# Shaping a nanobody against a DUF4296 domain-containing protein

The target, a DUF4296 domain-containing protein: MVQRLAVLGLAVLIIAGCKKQEQTKFTPPPDGKVTKELADKYIKAAKALELAIVRHQTYIRDFMRRFKIDSLSQLQDTAFIREHPEVMDAWQRLQRRWKEAEQDAYRRAGLTEDAFNWIGMALTDTINADIREYVQKALTAE

The starting nanobody binder: QVQLQESGGGLVQAGGSLRLSCAASGNFSLLYFMGWYRQAPGKEREFVAAIKLFGSTFYADSVKGRFTISRDNAKNTVYLQMNSLKPEDTAVYYCASGPIGYWGQGTQVTVSS

Modelled complex:
Amino acid sequence: MVQRLAVLGLAVLIIAGCKKQEQTKFTPPPDGKVTKELADKYIKAAKALELAIVRHQTYIRDFMRRFKIDSLSQLQDTAFIREHPEVMDAWQRLQRRWKEAEQDAYRRAGLTEDAFNWIGMALTDTINADIREYVQKALTAE
Amino acid sequence: QVQLQESGGGLVQAGGSLRLSCAASGNFSLLYFMGWYRQAPGKEREFVAAIKLFGSTFYADSVKGRFTISRDNAKNTVYLQMNSLKPEDTAVYYCASGPIGYWGQGTQVTVSS
Repeated sequence: MVQRLAVLGLAVLIIAGCKKQEQTKFTPPPDGKVTKELADKYIKAAKALELAIVRHQTYIRDFMRRFKIDSLSQLQDTAFIREHPEVMDAWQRLQRRWKEAEQDAYRRAGLTEDAFNWIGMALTDTINADIREYVQKALTAE
Repeated sequence: QVQLQESGGGLVQAGGSLRLSCAASGNFSLLYFMGWYRQAPGKEREFVAAIKLFGSTFYADSVKGRFTISRDNAKNTVYLQMNSLKPEDTAVYYCASGPIGYWGQGTQVTVSS
């Protein structure tokens, strides 16, 4: 079962050990519609995530080169993990760094993670076709 | 812009397994949030599973414990491993990309009893 892979489990353990977040929780609109306000926040978060992704991919590439890893799937091999604790420590630090960057992107856009996730899924619903087109144009207008 | 191509569907007996693939091309910012949806005949499209670029996964309650979503970022490919398949899983399965909502053409999964 890959839902609780060592990678995901390690990231969850690190984040769960911090402190309780007391911010306002996101409640999805009852009609399932993505408002323009939510769409604008989603666009801002998505653009911030793009920059964070490009930066993080260079960190992963450097990590793989430094430790001579051909595929990240090696980090799911229990024998490899046992024999190379220094690689797993470095990987855990990268995962924490990414989680922090991801959360920062949501926060700066005025969204919770739950809101970002809900909007992304809701935009695929036909009820949101018009606002989806608005978001698509904003994110591909280059 | 973003091209999504599903594969791996087919006919399988109940209790069996299938692995769906979604090969994606395009800008990584357009592929940050990828997922699978399904649509059975006469029903609305429903969410199955999603994965973020760096690993967080989400599942519909009906598939938790049986389906596993994963991705290979080097290949821009997302996978859905479907175990313990039931006739109720019969549907066309669509790969989708967020934040923009691109869709593939779909791949048929048929689970016979």

The site is mostly helical, mixing nonpolar target residues such as Ile53, Trp98, Phe116 and Met121 with polar ones such as Glu102, Asn117 and Thr124. Numbering is sequential along each chain, without an antibody scheme. All structures and outcomes here are computed predictions; no binding has been measured.

## L31I

Binder Leu31, in CDR1, has no lasting contact with the target. Is L31I likely to reinforce the interaction? Yes, the prediction is stronger binding, so this design becomes the baseline for further substitutions.

Ile31 makes no lasting contact either, but the binder shifts and its Phe33 now meets target Phe116. The benefit is probably indirect.

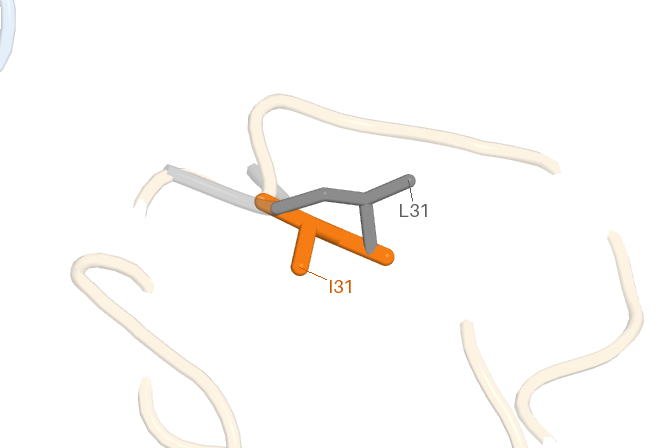
L31I, with the old side chain gray and the new one orange; target residues, blue elsewhere, are too distant to draw. Here and below, any dashes link polar atoms that lie close in one sampled model; a bond that most other predictions lack is treated as absent in the text.

## F58W

Binder Phe58, in CDR2, only grazes target Glu113 and Asn117. Which direction does predicted affinity move with F58W? Upward, and the substitution is kept.

Trp58 rests against target Asn117. Its larger ring system probably spans a gap that phenylalanine leaves open.

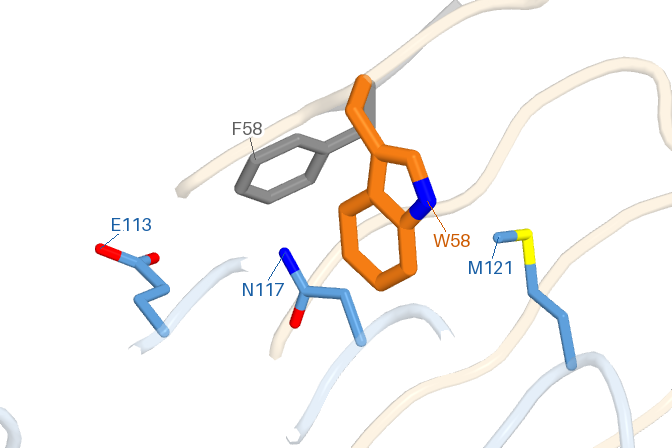
F58W with target Glu113, Asn117 and Met121.

## L53F

Binder Leu53, in CDR2, lies against target Ile53. Does L53F do anything to binding? Yes, it greatly weakens predicted binding, so the baseline stands.

Phe53 touches target Ile53 and also Gln57. These contacts do not explain the loss, though a rigid ring may fit awkwardly here.

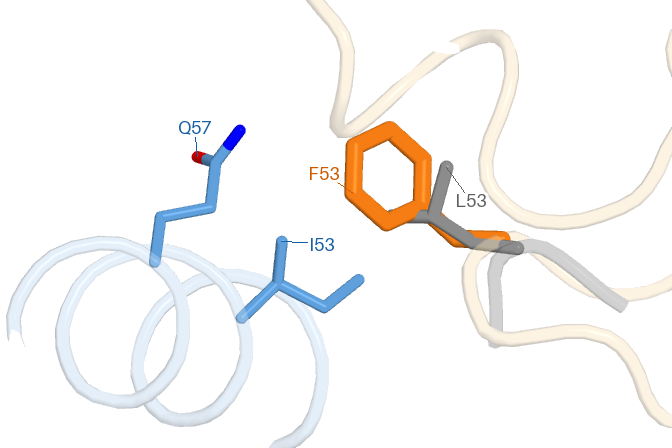
L53F with target Ile53 and Gln57.

## L53I

If the binder carried L53I at that same contact with target Ile53, would binding get stronger? Yes, it is predicted to, and this becomes the baseline.

The new isoleucine keeps the contact. Binder Arg45 now reaches target Asp125 and binder Phe54 reaches target Gln57, while binder Ser29 leaves target Glu50. A compact side chain branched near the backbone may seat the loop better than leucine or phenylalanine.

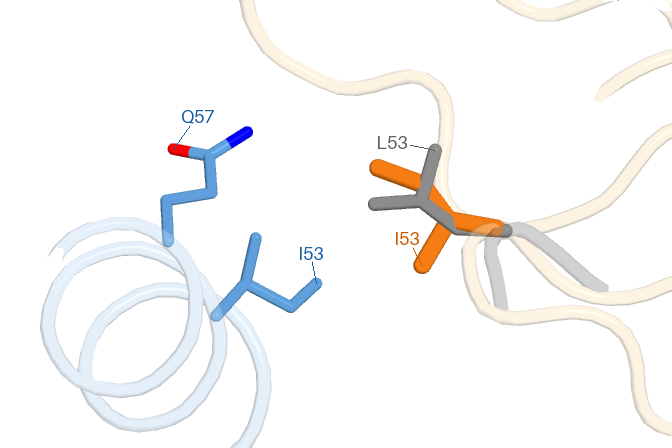
L53I with target Ile53 and Gln57.

## P99G

Binder Pro99, in CDR3, nestles among target Tyr42, Ala46 and Leu139, with a backbone hydrogen bond to Tyr42. Does the P99G variant hold the target more tightly? Seemingly not; its modelled grip loosens sharply, and proline stays.

Gly99 instead hydrogen-bonds to the backbone of target Gly120, and binder Arg45 loses its hydrogen bonds to target Thr124. Removing the ring probably costs both nonpolar contact and loop stiffness.

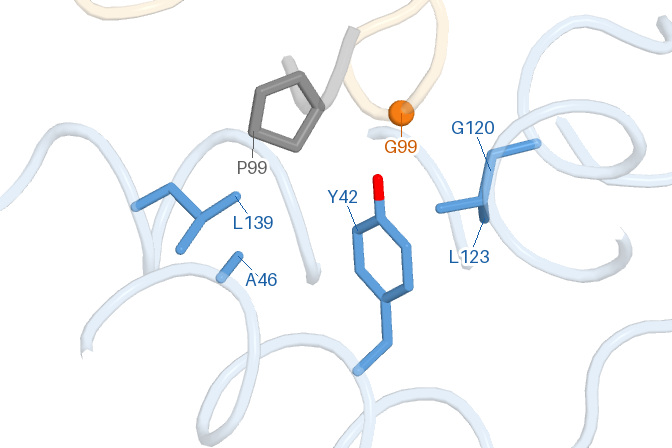
P99G with target Tyr42, Ala46, Gly120 and Leu139.

## P99T

P99T replaces the same ring, beside target Tyr42, Ala46 and Leu139, with a small polar side chain. Does this variant gain or lose affinity? It loses a great deal in the prediction and is set aside.

Thr99 keeps the backbone hydrogen bond to target Tyr42 but loses the packing, suggesting that this bond cannot make up for proline's shape.

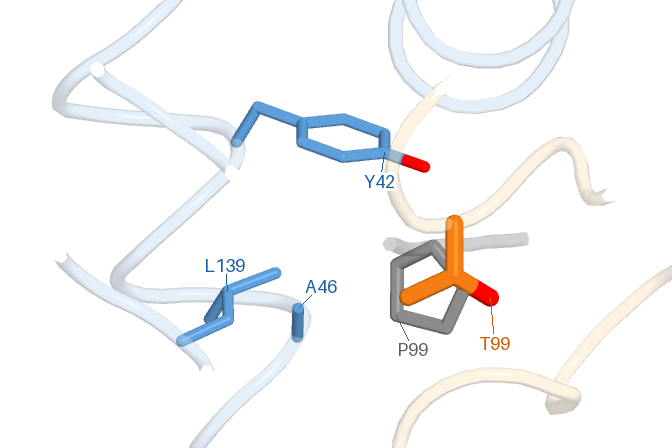
P99T with target Tyr42, Ala46 and Leu139.

## Y32K

Binder Tyr32, in CDR1, sits against target Leu49, Ile53, Trp98 and Phe116 and hydrogen-bonds to Glu102 and Tyr106. Is Y32K likely to reinforce the interaction? No, it is predicted to undermine it severely, and tyrosine stays.

No reliable bound arrangement emerges. Lysine could in principle pair with target Glu102, but presumably cannot replace a ring in these nonpolar surroundings.

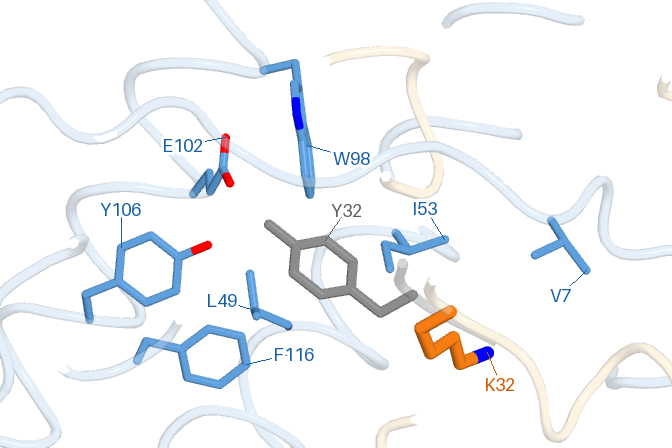
Y32K with target Leu49, Ile53, Trp98, Glu102, Tyr106 and Phe116.

## F54H

Binder Phe54, in CDR2, contacts target Ile53, His56, Gln57, Ile60 and Trp98. Which way does computed affinity move with F54H? Steeply downward, so the baseline is unchanged.

The binder can no longer be placed with confidence. Histidine, smaller and more polar, probably suits this largely hydrophobic patch poorly.

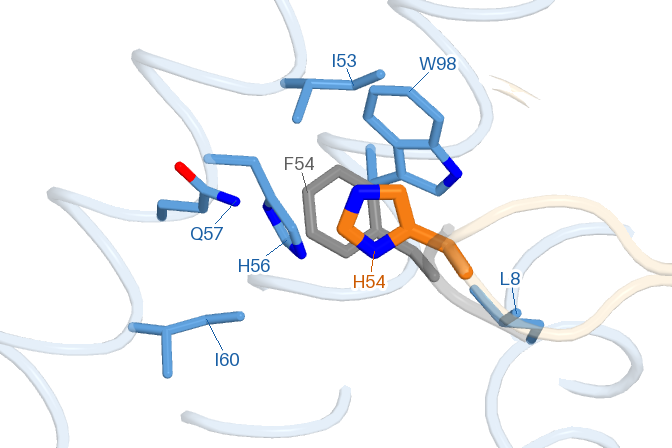
F54H with target Ile53, His56, Gln57, Ile60 and Trp98.

## A96L

Binder Ala96, in CDR3, just brushes target Met121 and Thr124. Does A96L affect binding at all? Yes, it strengthens predicted binding and joins the baseline.

Leu96 presses against target Met121, as binder Trp58 now does, while binder Tyr37 loses that contact. Binder Arg45 gains a salt bridge to target Asp125. Leucine likely fills space beside the methionine that alanine leaves empty.

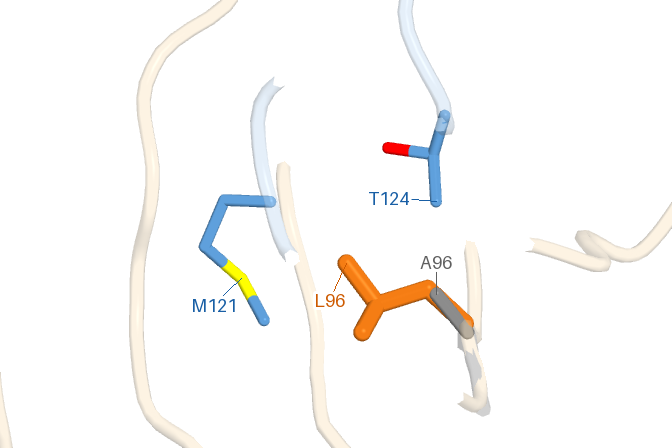
A96L with target Met121 and Thr124.

## G98L

Binder Gly98, in CDR3, has no consistent target partner. If the binder carried G98L, would binding get stronger? No, it is expected to weaken greatly, and glycine stays.

Leu98 reaches target Gly120, but binder Phe33 loses its contacts with target Gly120 and Phe116. The added bulk may displace a more useful neighbor.

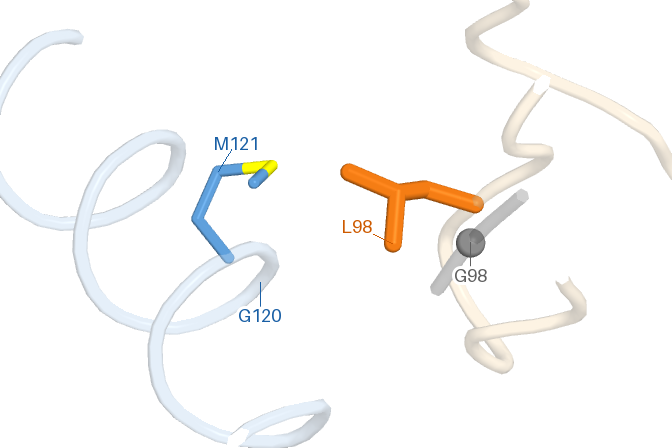
G98L with target Gly120 and Met121.

## P99G alongside Leu96

With Leu96 in the baseline, binder Pro99 still contacts target Tyr42, Ala46 and Leu139. Does the P99G variant hold on more tightly in this setting? Seemingly not; its predicted grip loosens, and it is dropped.

Gly99 keeps only the backbone hydrogen bond to target Tyr42, and binder Tyr32 loses its hydrogen bonds to target Glu102 and Tyr106. The proline ring may therefore help position other loops too.

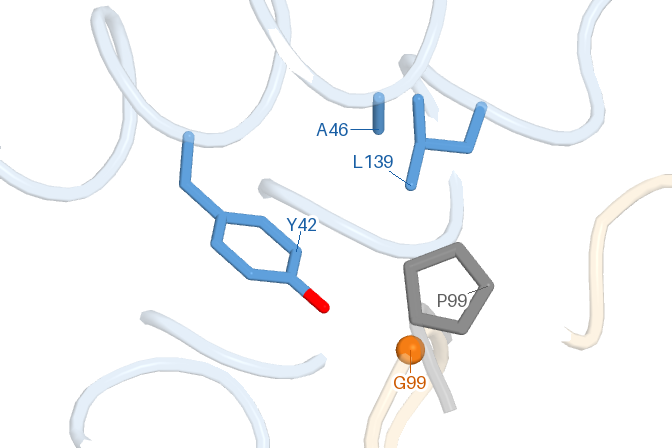
P99G with target Tyr42, Ala46 and Leu139.

## G101W

Binder Gly101, in CDR3, hydrogen-bonds through its backbone to target Arg132. Does the G101W variant gain or lose affinity? It loses predicted affinity and is not kept.

Trp101 touches target Gly120, Leu123, Thr124 and Arg132, and its backbone bonds to Gln136. However, binder Phe33 leaves target Gly120 and Met121, and binder Glu44 approaches the likewise negative target Asp125. These costs may outweigh the added contact.

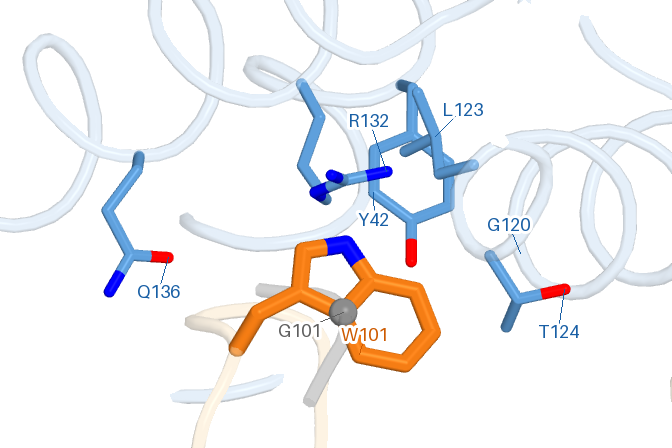
G101W with target Gly120, Leu123, Thr124, Arg132 and Gln136.

## F33P

Binder Phe33, in CDR1, covers target Phe116, Gly120 and Met121. Is F33P likely to reinforce the interaction? No, modelled binding is badly undermined, and phenylalanine stays.

The prediction settles on no dependable placement. Proline removes the aromatic ring and restricts the backbone, and either could be responsible.

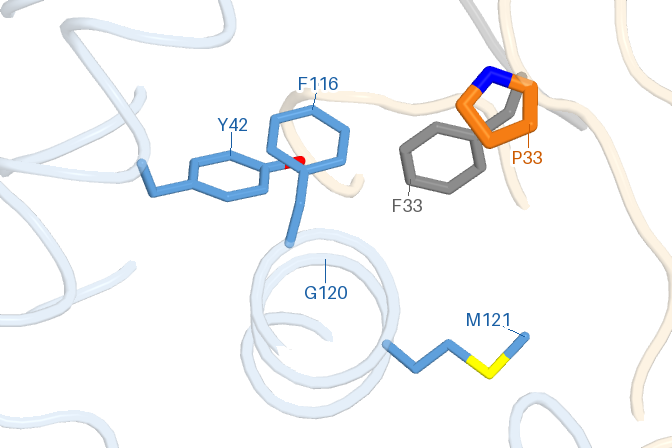
F33P with target Phe116, Gly120 and Met121.

## I100V

Binder Ile100, in CDR3, leans on target Gln136 and Leu139. Where does predicted affinity go with I100V? It stays about where it is, and the baseline keeps isoleucine.

Val100 retains those partners and adds contact with target Thr140 and a backbone hydrogen bond to Gln136. Either branched nonpolar side chain seems adequate.

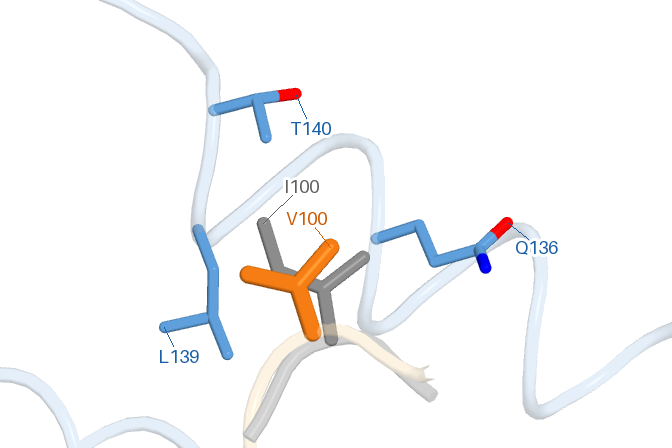
I100V with target Gln136, Leu139 and Thr140.

## W58H

Binder Trp58 now lies against target Asn117 and Met121. Does W58H do anything to binding? Yes, it weakens computed binding and is discarded.

His58 finds no stable partner, and binder Phe33 loses target Gly120 and Met121. The smaller ring probably lacks the necessary reach.

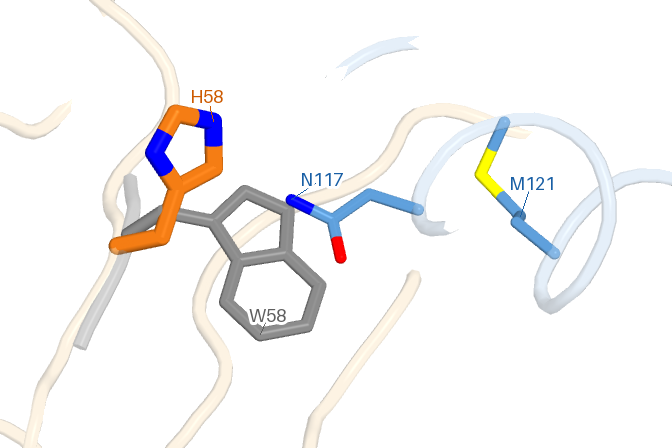
W58H with target Asn117 and Met121.

## W58F

W58F restores the starting residue where binder Trp58 meets target Asn117 and Met121. Would binding get stronger? No, it is predicted to weaken greatly, so tryptophan stays.

Phe58 only skims target Glu113 and Asn117, and the binder shifts. Reach again seems to matter, though the contacts do not explain why phenylalanine costs more than histidine.

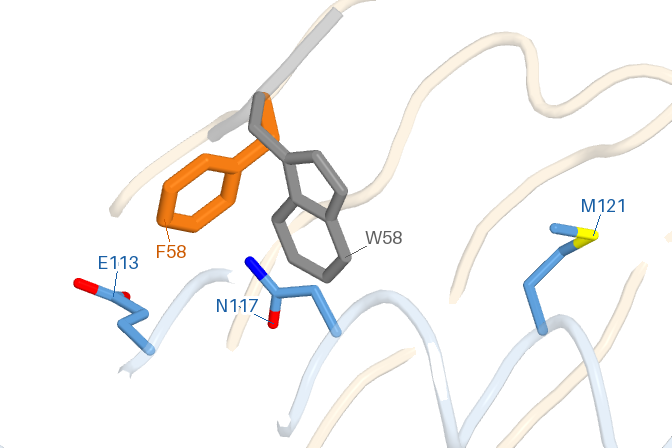
W58F with target Glu113, Asn117 and Met121.

## L31I/L53I/F58W/A96L

The best design carries L31I/L53I/F58W/A96L. It is predicted to bind far better than the starting nanobody, with a confidently modelled interface.

Its sequence: QVQLQESGGGLVQAGGSLRLSCAASGNFSLIYFMGWYRQAPGKEREFVAAIKIFGSTWYADSVKGRFTISRDNAKNTVYLQMNSLKPEDTAVYYCLSGPIGYWGQGTQVTVSS

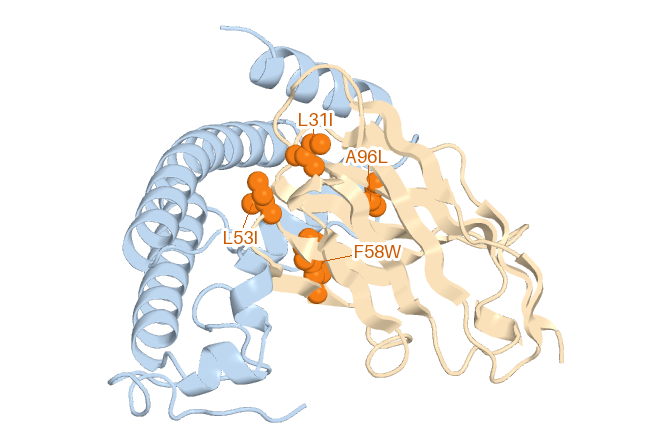
The final complex, with the target pale blue, the binder pale orange and the substituted side chains as orange spheres.

The predictions favor an aromatic core on the binder: Tyr32 for both packing and hydrogen bonds, Phe33 over target Phe116 and Met121, Phe54 by target Ile60 and Trp98, and the large Trp58 reaching target Asn117. Around it, they favor isoleucine at binder positions 31 and 53, leucine at 96, glycine at 98 and 101, proline at 99, and isoleucine or valine at 100. Binder Lys52 pairs with target Glu102 and Glu113, and binder Arg45 with target Asp125, although no design tests either position.

The predictions disfavor replacing the core rings with smaller or more polar residues, removing the binder's Pro99, or adding bulk at its positions 53, 98 and 101, even where that bulk touches more of the target.